User: How does a small helical binder hold on to a membrane protein surface that is mostly hydrocarbon, with only scattered charges? The target is the nicotinamide riboside transporter PnuC from Chitinophagaceae, and the minibinder has 68 residues.

Target: MEELIHRFMEGLRATTLPEGIAVLTGIASVYFSRSANILVYPFGVISTAIYVYISFAGGLYAEGGLNVYYVVMNIIGWYMWLQKDTTGEKVLKITVSNRRDWQQQLLFFGGMWLLLYEILARFTNSTVPVEDALASAAAYTGMLLMNRKKVENWLWWSITNIVSIPLYFIKGYVFTSVQFMVFLTLAISGWITWYRTWKREKEMA

Starting binder: QKKSPSEAFLEFFSGKGAEEILSALKSLIKAIKKAFENGDDEESDEAVLEALPDLFKAMFKAMVEMLQ

Folding the sequences together gives this model.
Amino acid sequence: MEELIHRFMEGLRATTLPEGIAVLTGIASVYFSRSANILVYPFGVISTAIYVYISFAGGLYAEGGLNVYYVVMNIIGWYMWLQKDTTGEKVLKITVSNRRDWQQQLLFFGGMWLLLYEILARFTNSTVPVEDALASAAAYTGMLLMNRKKVENWLWWSITNIVSIPLYFIKGYVFTSVQFMVFLTLAISGWITWYRTWKREKEMA
Amino acid sequence: QKKSPSEAFLEFFSGKGAEEILSALKSLIKAIKKAFENGDDEESDEAVLEALPDLFKAMFKAMVEMLQ
Repeated sequence: MEELIHRFMEGLRATTLPEGIAVLTGIASVYFSRSANILVYPFGVISTAIYVYISFAGGLYAEGGLNVYYVVMNIIGWYMWLQKDTTGEKVLKITVSNRRDWQQQLLFFGGMWLLLYEILARFTNSTVPVEDALASAAAYTGMLLMNRKKVENWLWWSITNIVSIPLYFIKGYVFTSVQFMVFLTLAISGWITWYRTWKREKEMA
Repeated sequence: QKKSPSEAFLEFFSGKGAEEILSALKSLIKAIKKAFENGDDEESDEAVLEALPDLFKAMFKAMVEMLQ
């Protein structure tokens, strides 16, 4: 118990101002995503851009490169959620994945898991590249689906979070492990909220 | 004969403490399915709010055991 608290406090005290801003904006981004609020993307850009900067400044070029995906996808998602048709109605609605959608996200997940494994194994200091790649591939898939307003984005984020809690604990990063517990809570909340929104809109159509 | 980090990861989900974690995950999934079907029902939301801390407690126990 005291060792666990000590390692958590070490992570907290080691947090720099840019890291603190990145953590808080990341939590804010996920909080707004629960209600499908466009603010998910400005906060997401700030958070992920800081992590890219920290990675490059620390000489972690491969990790920084992997984080560029999130910056790009936040910008793309921001553009996509702003689009409106000729009547002024938002183009994207919250939807559930059909069979083809599932095939695409499973292929994307599998392909990204293999690609990220190769990158992590060759260009980073990861001692668990298979598991790191698993968490990252699920997160990449979750991000792709969030931009398309698919309910299942929350399932993929939940997988990332459940994997990352023990994974970061084994790596010795107790503070980060607790952050993923917060993200898992928000992801479950988002999953229920988005499913209920879809169901309500479907019944009204 | 220390366990590799990958073996430690698998033991987290397959060792002695894992039964509690898997039971809590099953309860959480059941609560989520109930929340999907019942809409804004306060009882189904409470089931999720109870299941999630149970999962975290099980994970916390497993983490403490790994330090010992």

Advisor: It has to match both shape and chemistry. Each step makes a substitution in the parent sequence, the best design so far. All structures and outcomes here are computed predictions, so experiments might show something different.

User: What does F36R do in the binder's second helix?

Advisor: Little change is expected, and the parent sequence keeps F36. Phenylalanine lies against target W191, I192 and Y195, while arginine retains only Y195. Binder E37 gains a hydrogen bond to target Y195 and a salt bridge to K199, which may offset the loss.

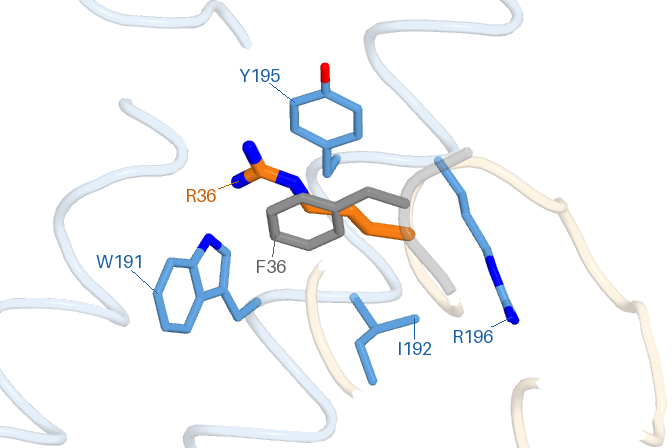
F36R beside target W191, I192, Y195 and R196, with the old side chain gray, the new one orange and target residues blue. The close-ups each come from a single predicted structure, whose polar contacts are dashed; a bond that most other predictions lack is treated as absent in the text.

User: And L67A, in the third helix?

Advisor: It is expected to be neutral, so L67 stays. Alanine hardly reaches target E3, L4 and F169, which leucine contacts, suggesting that this packing adds little.

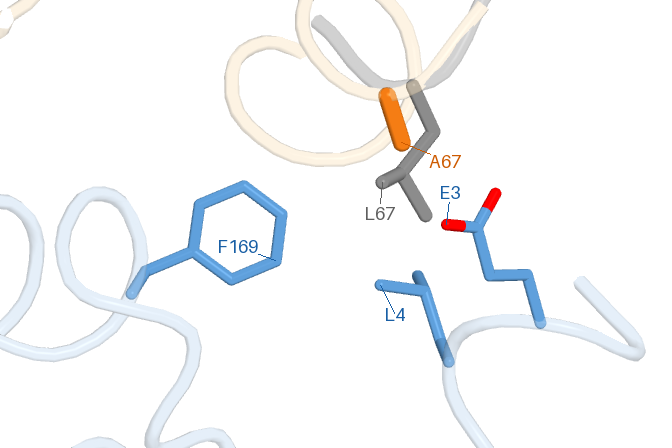
L67A with target E3, L4 and F169.

User: What about F36Y?

Advisor: This is expected to hurt. Tyrosine stays against target W191 and Y195 and hydrogen-bonds to W191, but loses the I192 contact and the backbone hydrogen bond to K199. Arginine loses those too without penalty, so the difference may lie in the compensation from binder E37, absent here.

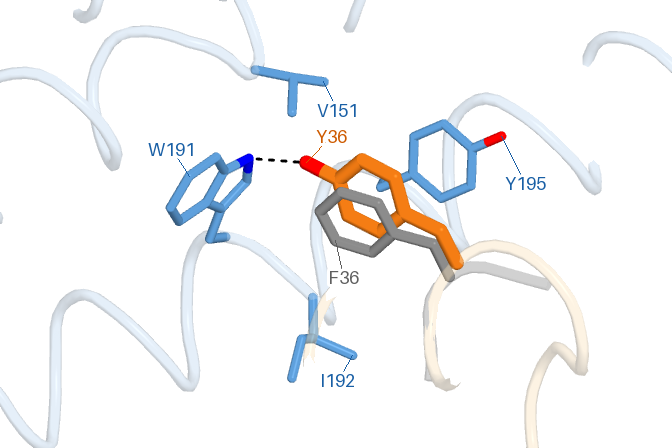
F36Y among target V151, W191, I192 and Y195.

User: How does A8K fare in the first helix?

Advisor: It is expected to help, and K8 enters the parent sequence. Both residues touch target I170, while binder M66 loses its contact there. Lysine's long hydrocarbon stem may cover I170 better than a methyl group can, though the contacts alone do not explain the gain.

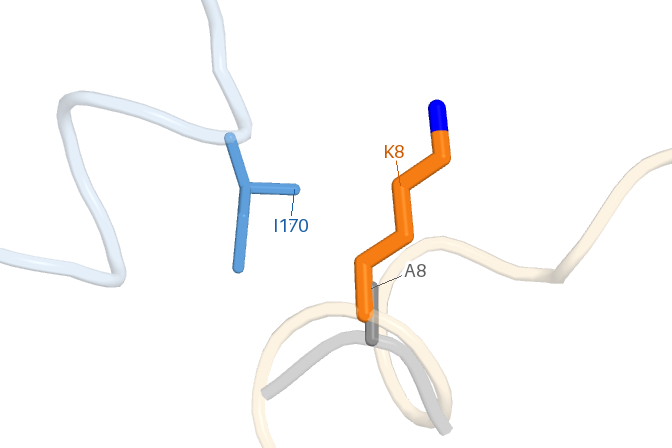
A8K next to target I170.

User: With K8 in place, what does L67I do?

Advisor: The substitution is expected to hurt. Isoleucine keeps target E3, L4 and F169 and adds R7, but binder F60 loses target M181 and binder V64 loses target M1. Since alanine is tolerated, the trouble may be branching near the backbone that shifts the helix.

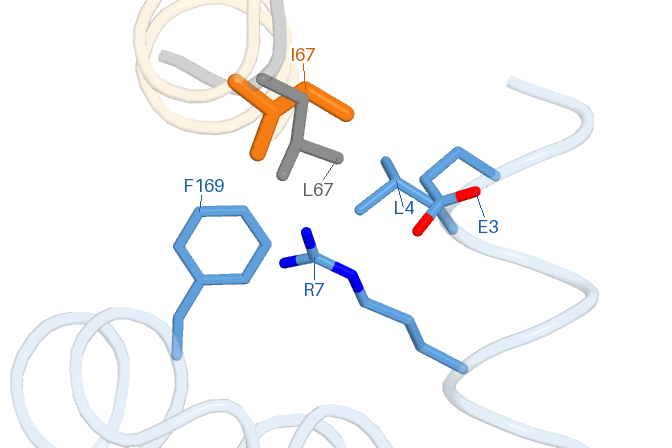
L67I with target E3, L4, R7 and F169.

User: What happens with F9Y in the first helix?

Advisor: Adding the hydroxyl is expected to hurt. The ring still meets target E131, P166, L167 and I170, but packing against V163 gives way to a hydrogen bond with its backbone. Binder M63 and V64 also lose target L4 and M1, respectively. The new bond may not repay burying a polar group.

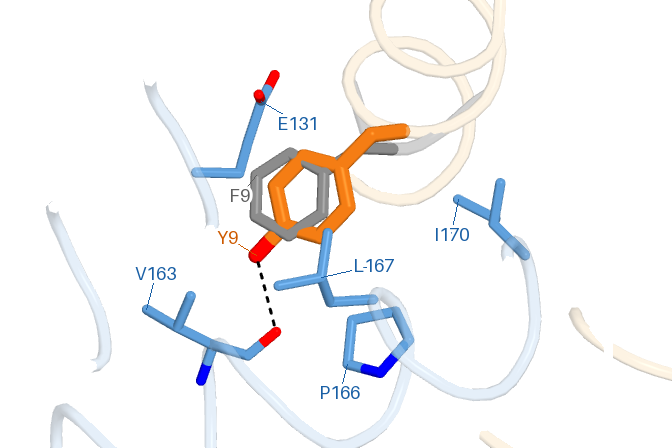
F9Y amid target E131, V163, P166, L167 and I170.

User: And D40E, in the loop after the second helix?

Advisor: No real difference is expected, so D40 remains. Its salt bridge to target R196 becomes a simple contact with glutamate. Binder D45 also pairs with that arginine, perhaps cushioning the change.

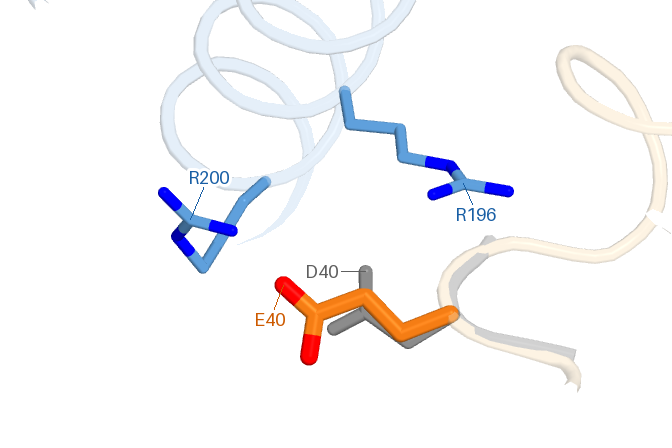
D40E near target R196 and R200.

User: What does S6G do in the first helix?

Advisor: Glycine is expected to hurt. Serine hydrogen-bonds to target E131, whereas glycine only grazes V128 and E131, and binder V64 loses target M1. The missing bond is a likely cause, and glycine's flexibility may also loosen the helix.

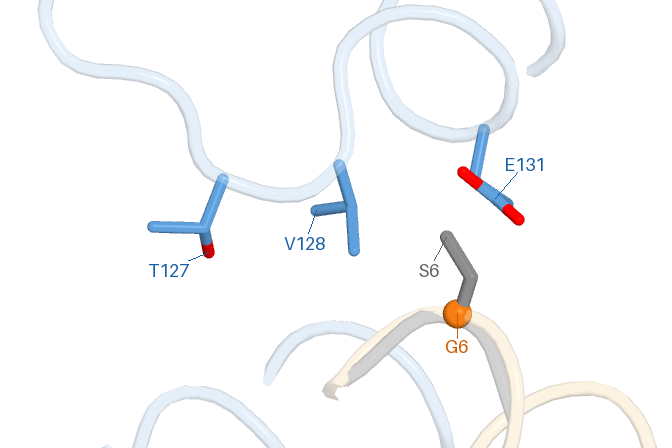
S6G beside target T127, V128 and E131.

User: How about F12Y, further along that helix?

Advisor: This step is expected to hurt badly. In the parent sequence, F12 spans target P166, F169 and I170, but tyrosine keeps only P166. The binder's third helix also rearranges its contacts, with L52, F60 and M63 losing target L184, M181 and L4, respectively. A hydroxyl seems poorly suited to this nonpolar patch.

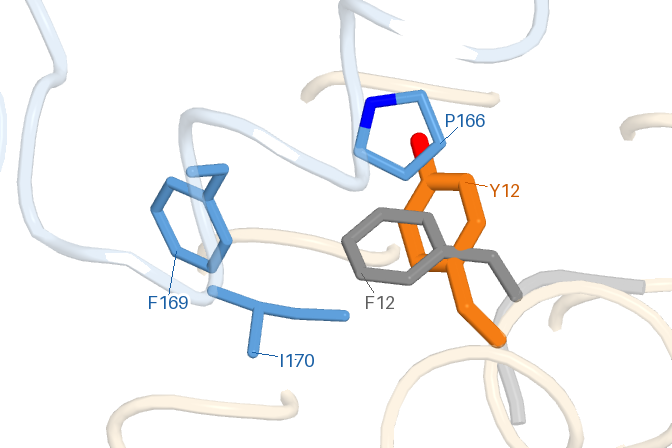
F12Y with target P166, F169 and I170.

User: And P5V, at the start of that helix?

Advisor: Valine is expected to hurt. It rests against target V128 and I170, which proline merely brushes, but binder F9, L52 and F60 lose target I170, L184 and M181, respectively. Closer local contact may come at the expense of the wider fit.

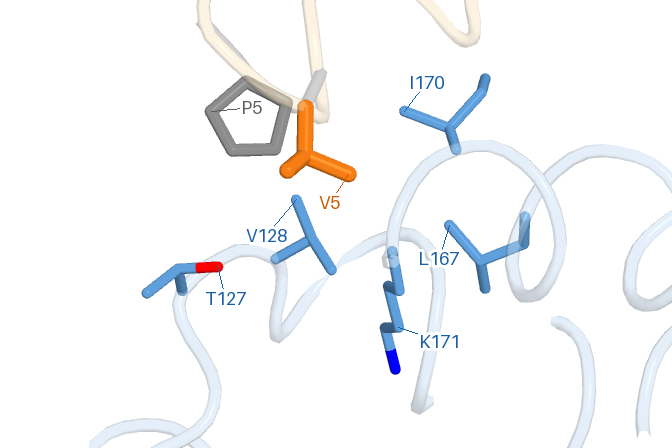
P5V near target T127, V128, L167, I170 and K171.

User: What does L28E do in the second helix?

Advisor: It is expected to hurt a great deal. Leucine scarcely reaches target I188, while glutamate contacts T185 and I188. Meanwhile binder I32 loses target I188 and W191, and binder A35 loses target I192. An unpaired charge on this largely nonpolar surface plausibly displaces the helix.

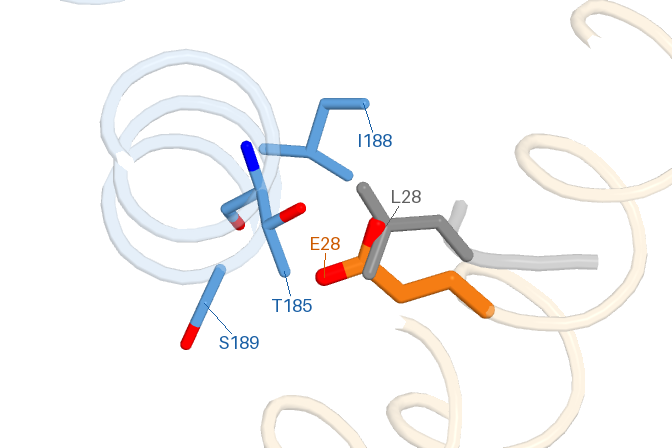
L28E, with the old binder laid onto the new pose, beside target T185, I188 and S189.

User: How does F12L fare?

Advisor: Leucine is expected to hurt, though less than tyrosine. It likewise holds target P166 and loses F169 and I170. Being hydrophobic is apparently not enough, and the position seems to prefer the reach of an unmodified phenyl ring.

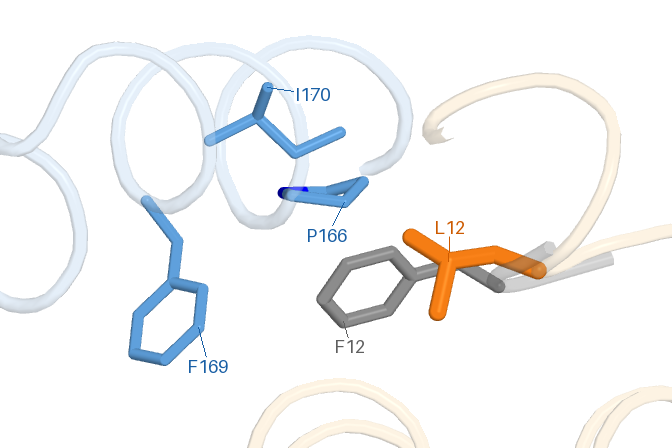
F12L with target P166, F169 and I170.

User: What about M59F in the third helix?

Advisor: Phenylalanine is expected to help, and F59 joins K8 in the parent sequence. Methionine contacts target I165, whereas the ring covers both I165 and P166, although binder F9 loses target I170. A broad, rigid side chain probably fills this nonpolar space better.

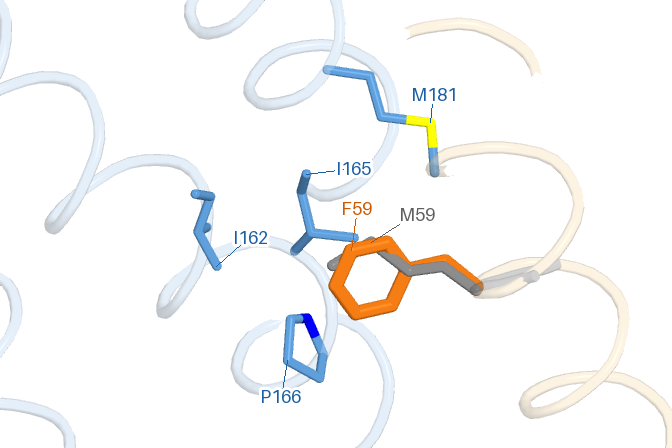
M59F among target I162, I165, P166 and M181.

User: On that parent sequence, what does S6F do?

Advisor: That is expected to hurt severely. The ring touches target E131 but cannot replace serine's hydrogen bond. Despite some gains nearby, binder F9, L52 and M63 lose target V163, L184 and I165, respectively. Together with glycine, this suggests a need for a small polar side chain.

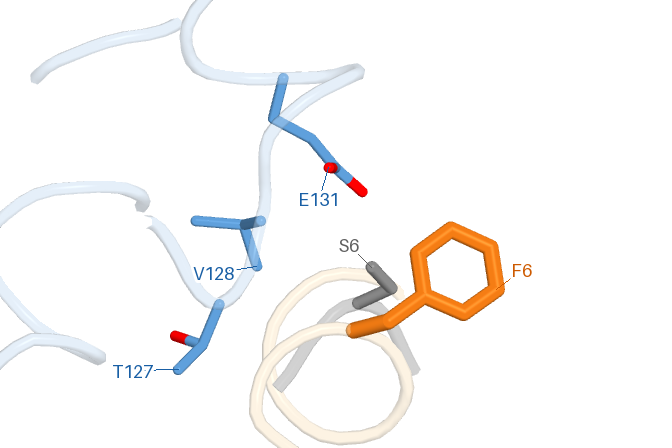
S6F beside target T127, V128 and E131.

User: What does D40E do with F59 present?

Advisor: The expected effect is again negligible, and D40 stays. Glutamate still touches target R196 but forms its salt bridge with R200 instead, apparently an even trade.

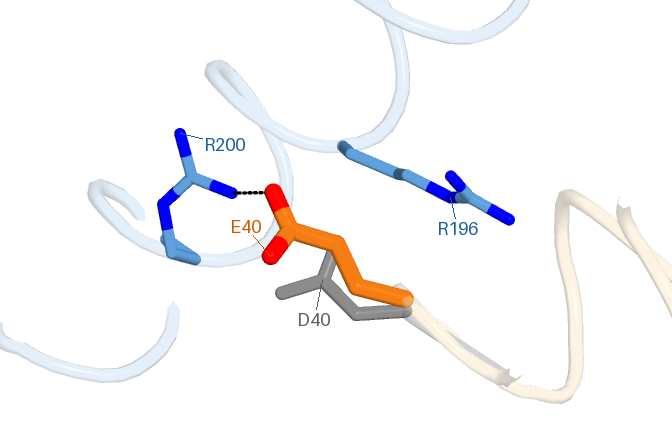
D40E with target R196 and R200.

User: And D41N, in the same loop?

Advisor: It is expected to neither help nor hurt, so it is not carried forward. Both side chains only skim target R196, which may be why removing the charge matters little.

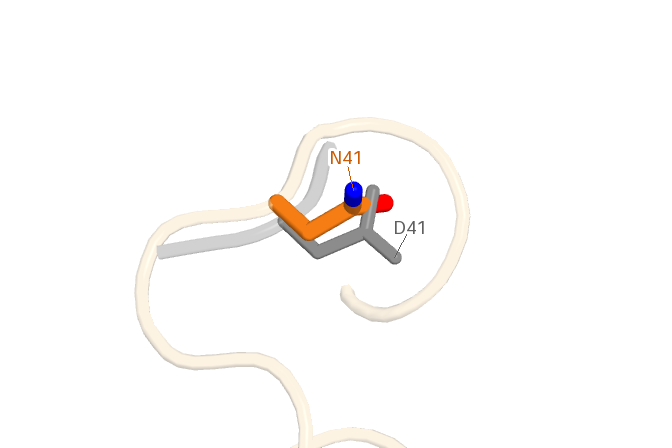
D41N, with no target residue close enough to be drawn.

User: Which design is best overall?

Advisor: The one carrying A8K+M59F. Together these substitutions are expected to help greatly relative to the start, and the interface is predicted with confidence.

Final binder: QKKSPSEKFLEFFSGKGAEEILSALKSLIKAIKKAFENGDDEESDEAVLEALPDLFKAFFKAMVEMLQ

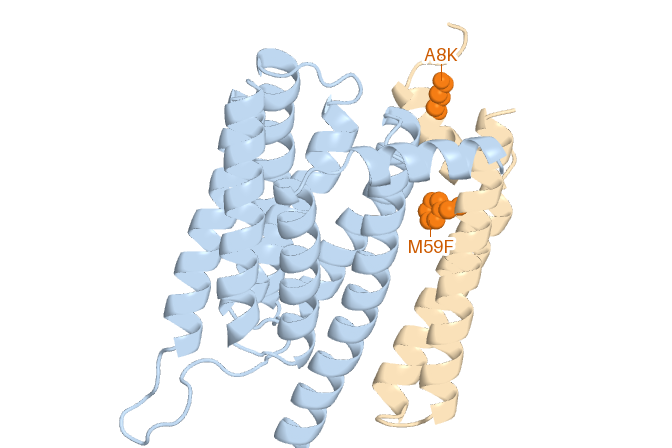
The whole final complex, with the target pale blue, the binder pale orange and the A8K+M59F side chains as orange spheres.

User: What does this target want from a binder?

Advisor: The predictions favor nonpolar coverage around target I165, P166, F169 and I170, with phenylalanine at binder positions 9, 12 and 59 and lysine at 8. Binder I32, F36, V48, L52, F56 and F60 extend that coverage along the target helix from M181 to Y195, though among these only position 36 is varied. The favored polar contacts are a small hydrogen-bonding side chain at binder position 6 for target E131, and acidic residues near target R196, where position 40 accepts aspartate or glutamate.

On the binder, the predictions disfavor tyrosine at 9, 12 or 36, leucine at 12, glutamate at 28, glycine or phenylalanine at 6, valine at 5 and isoleucine at 67. They favor keeping all three helices seated over gaining a local contact that disturbs the fit elsewhere.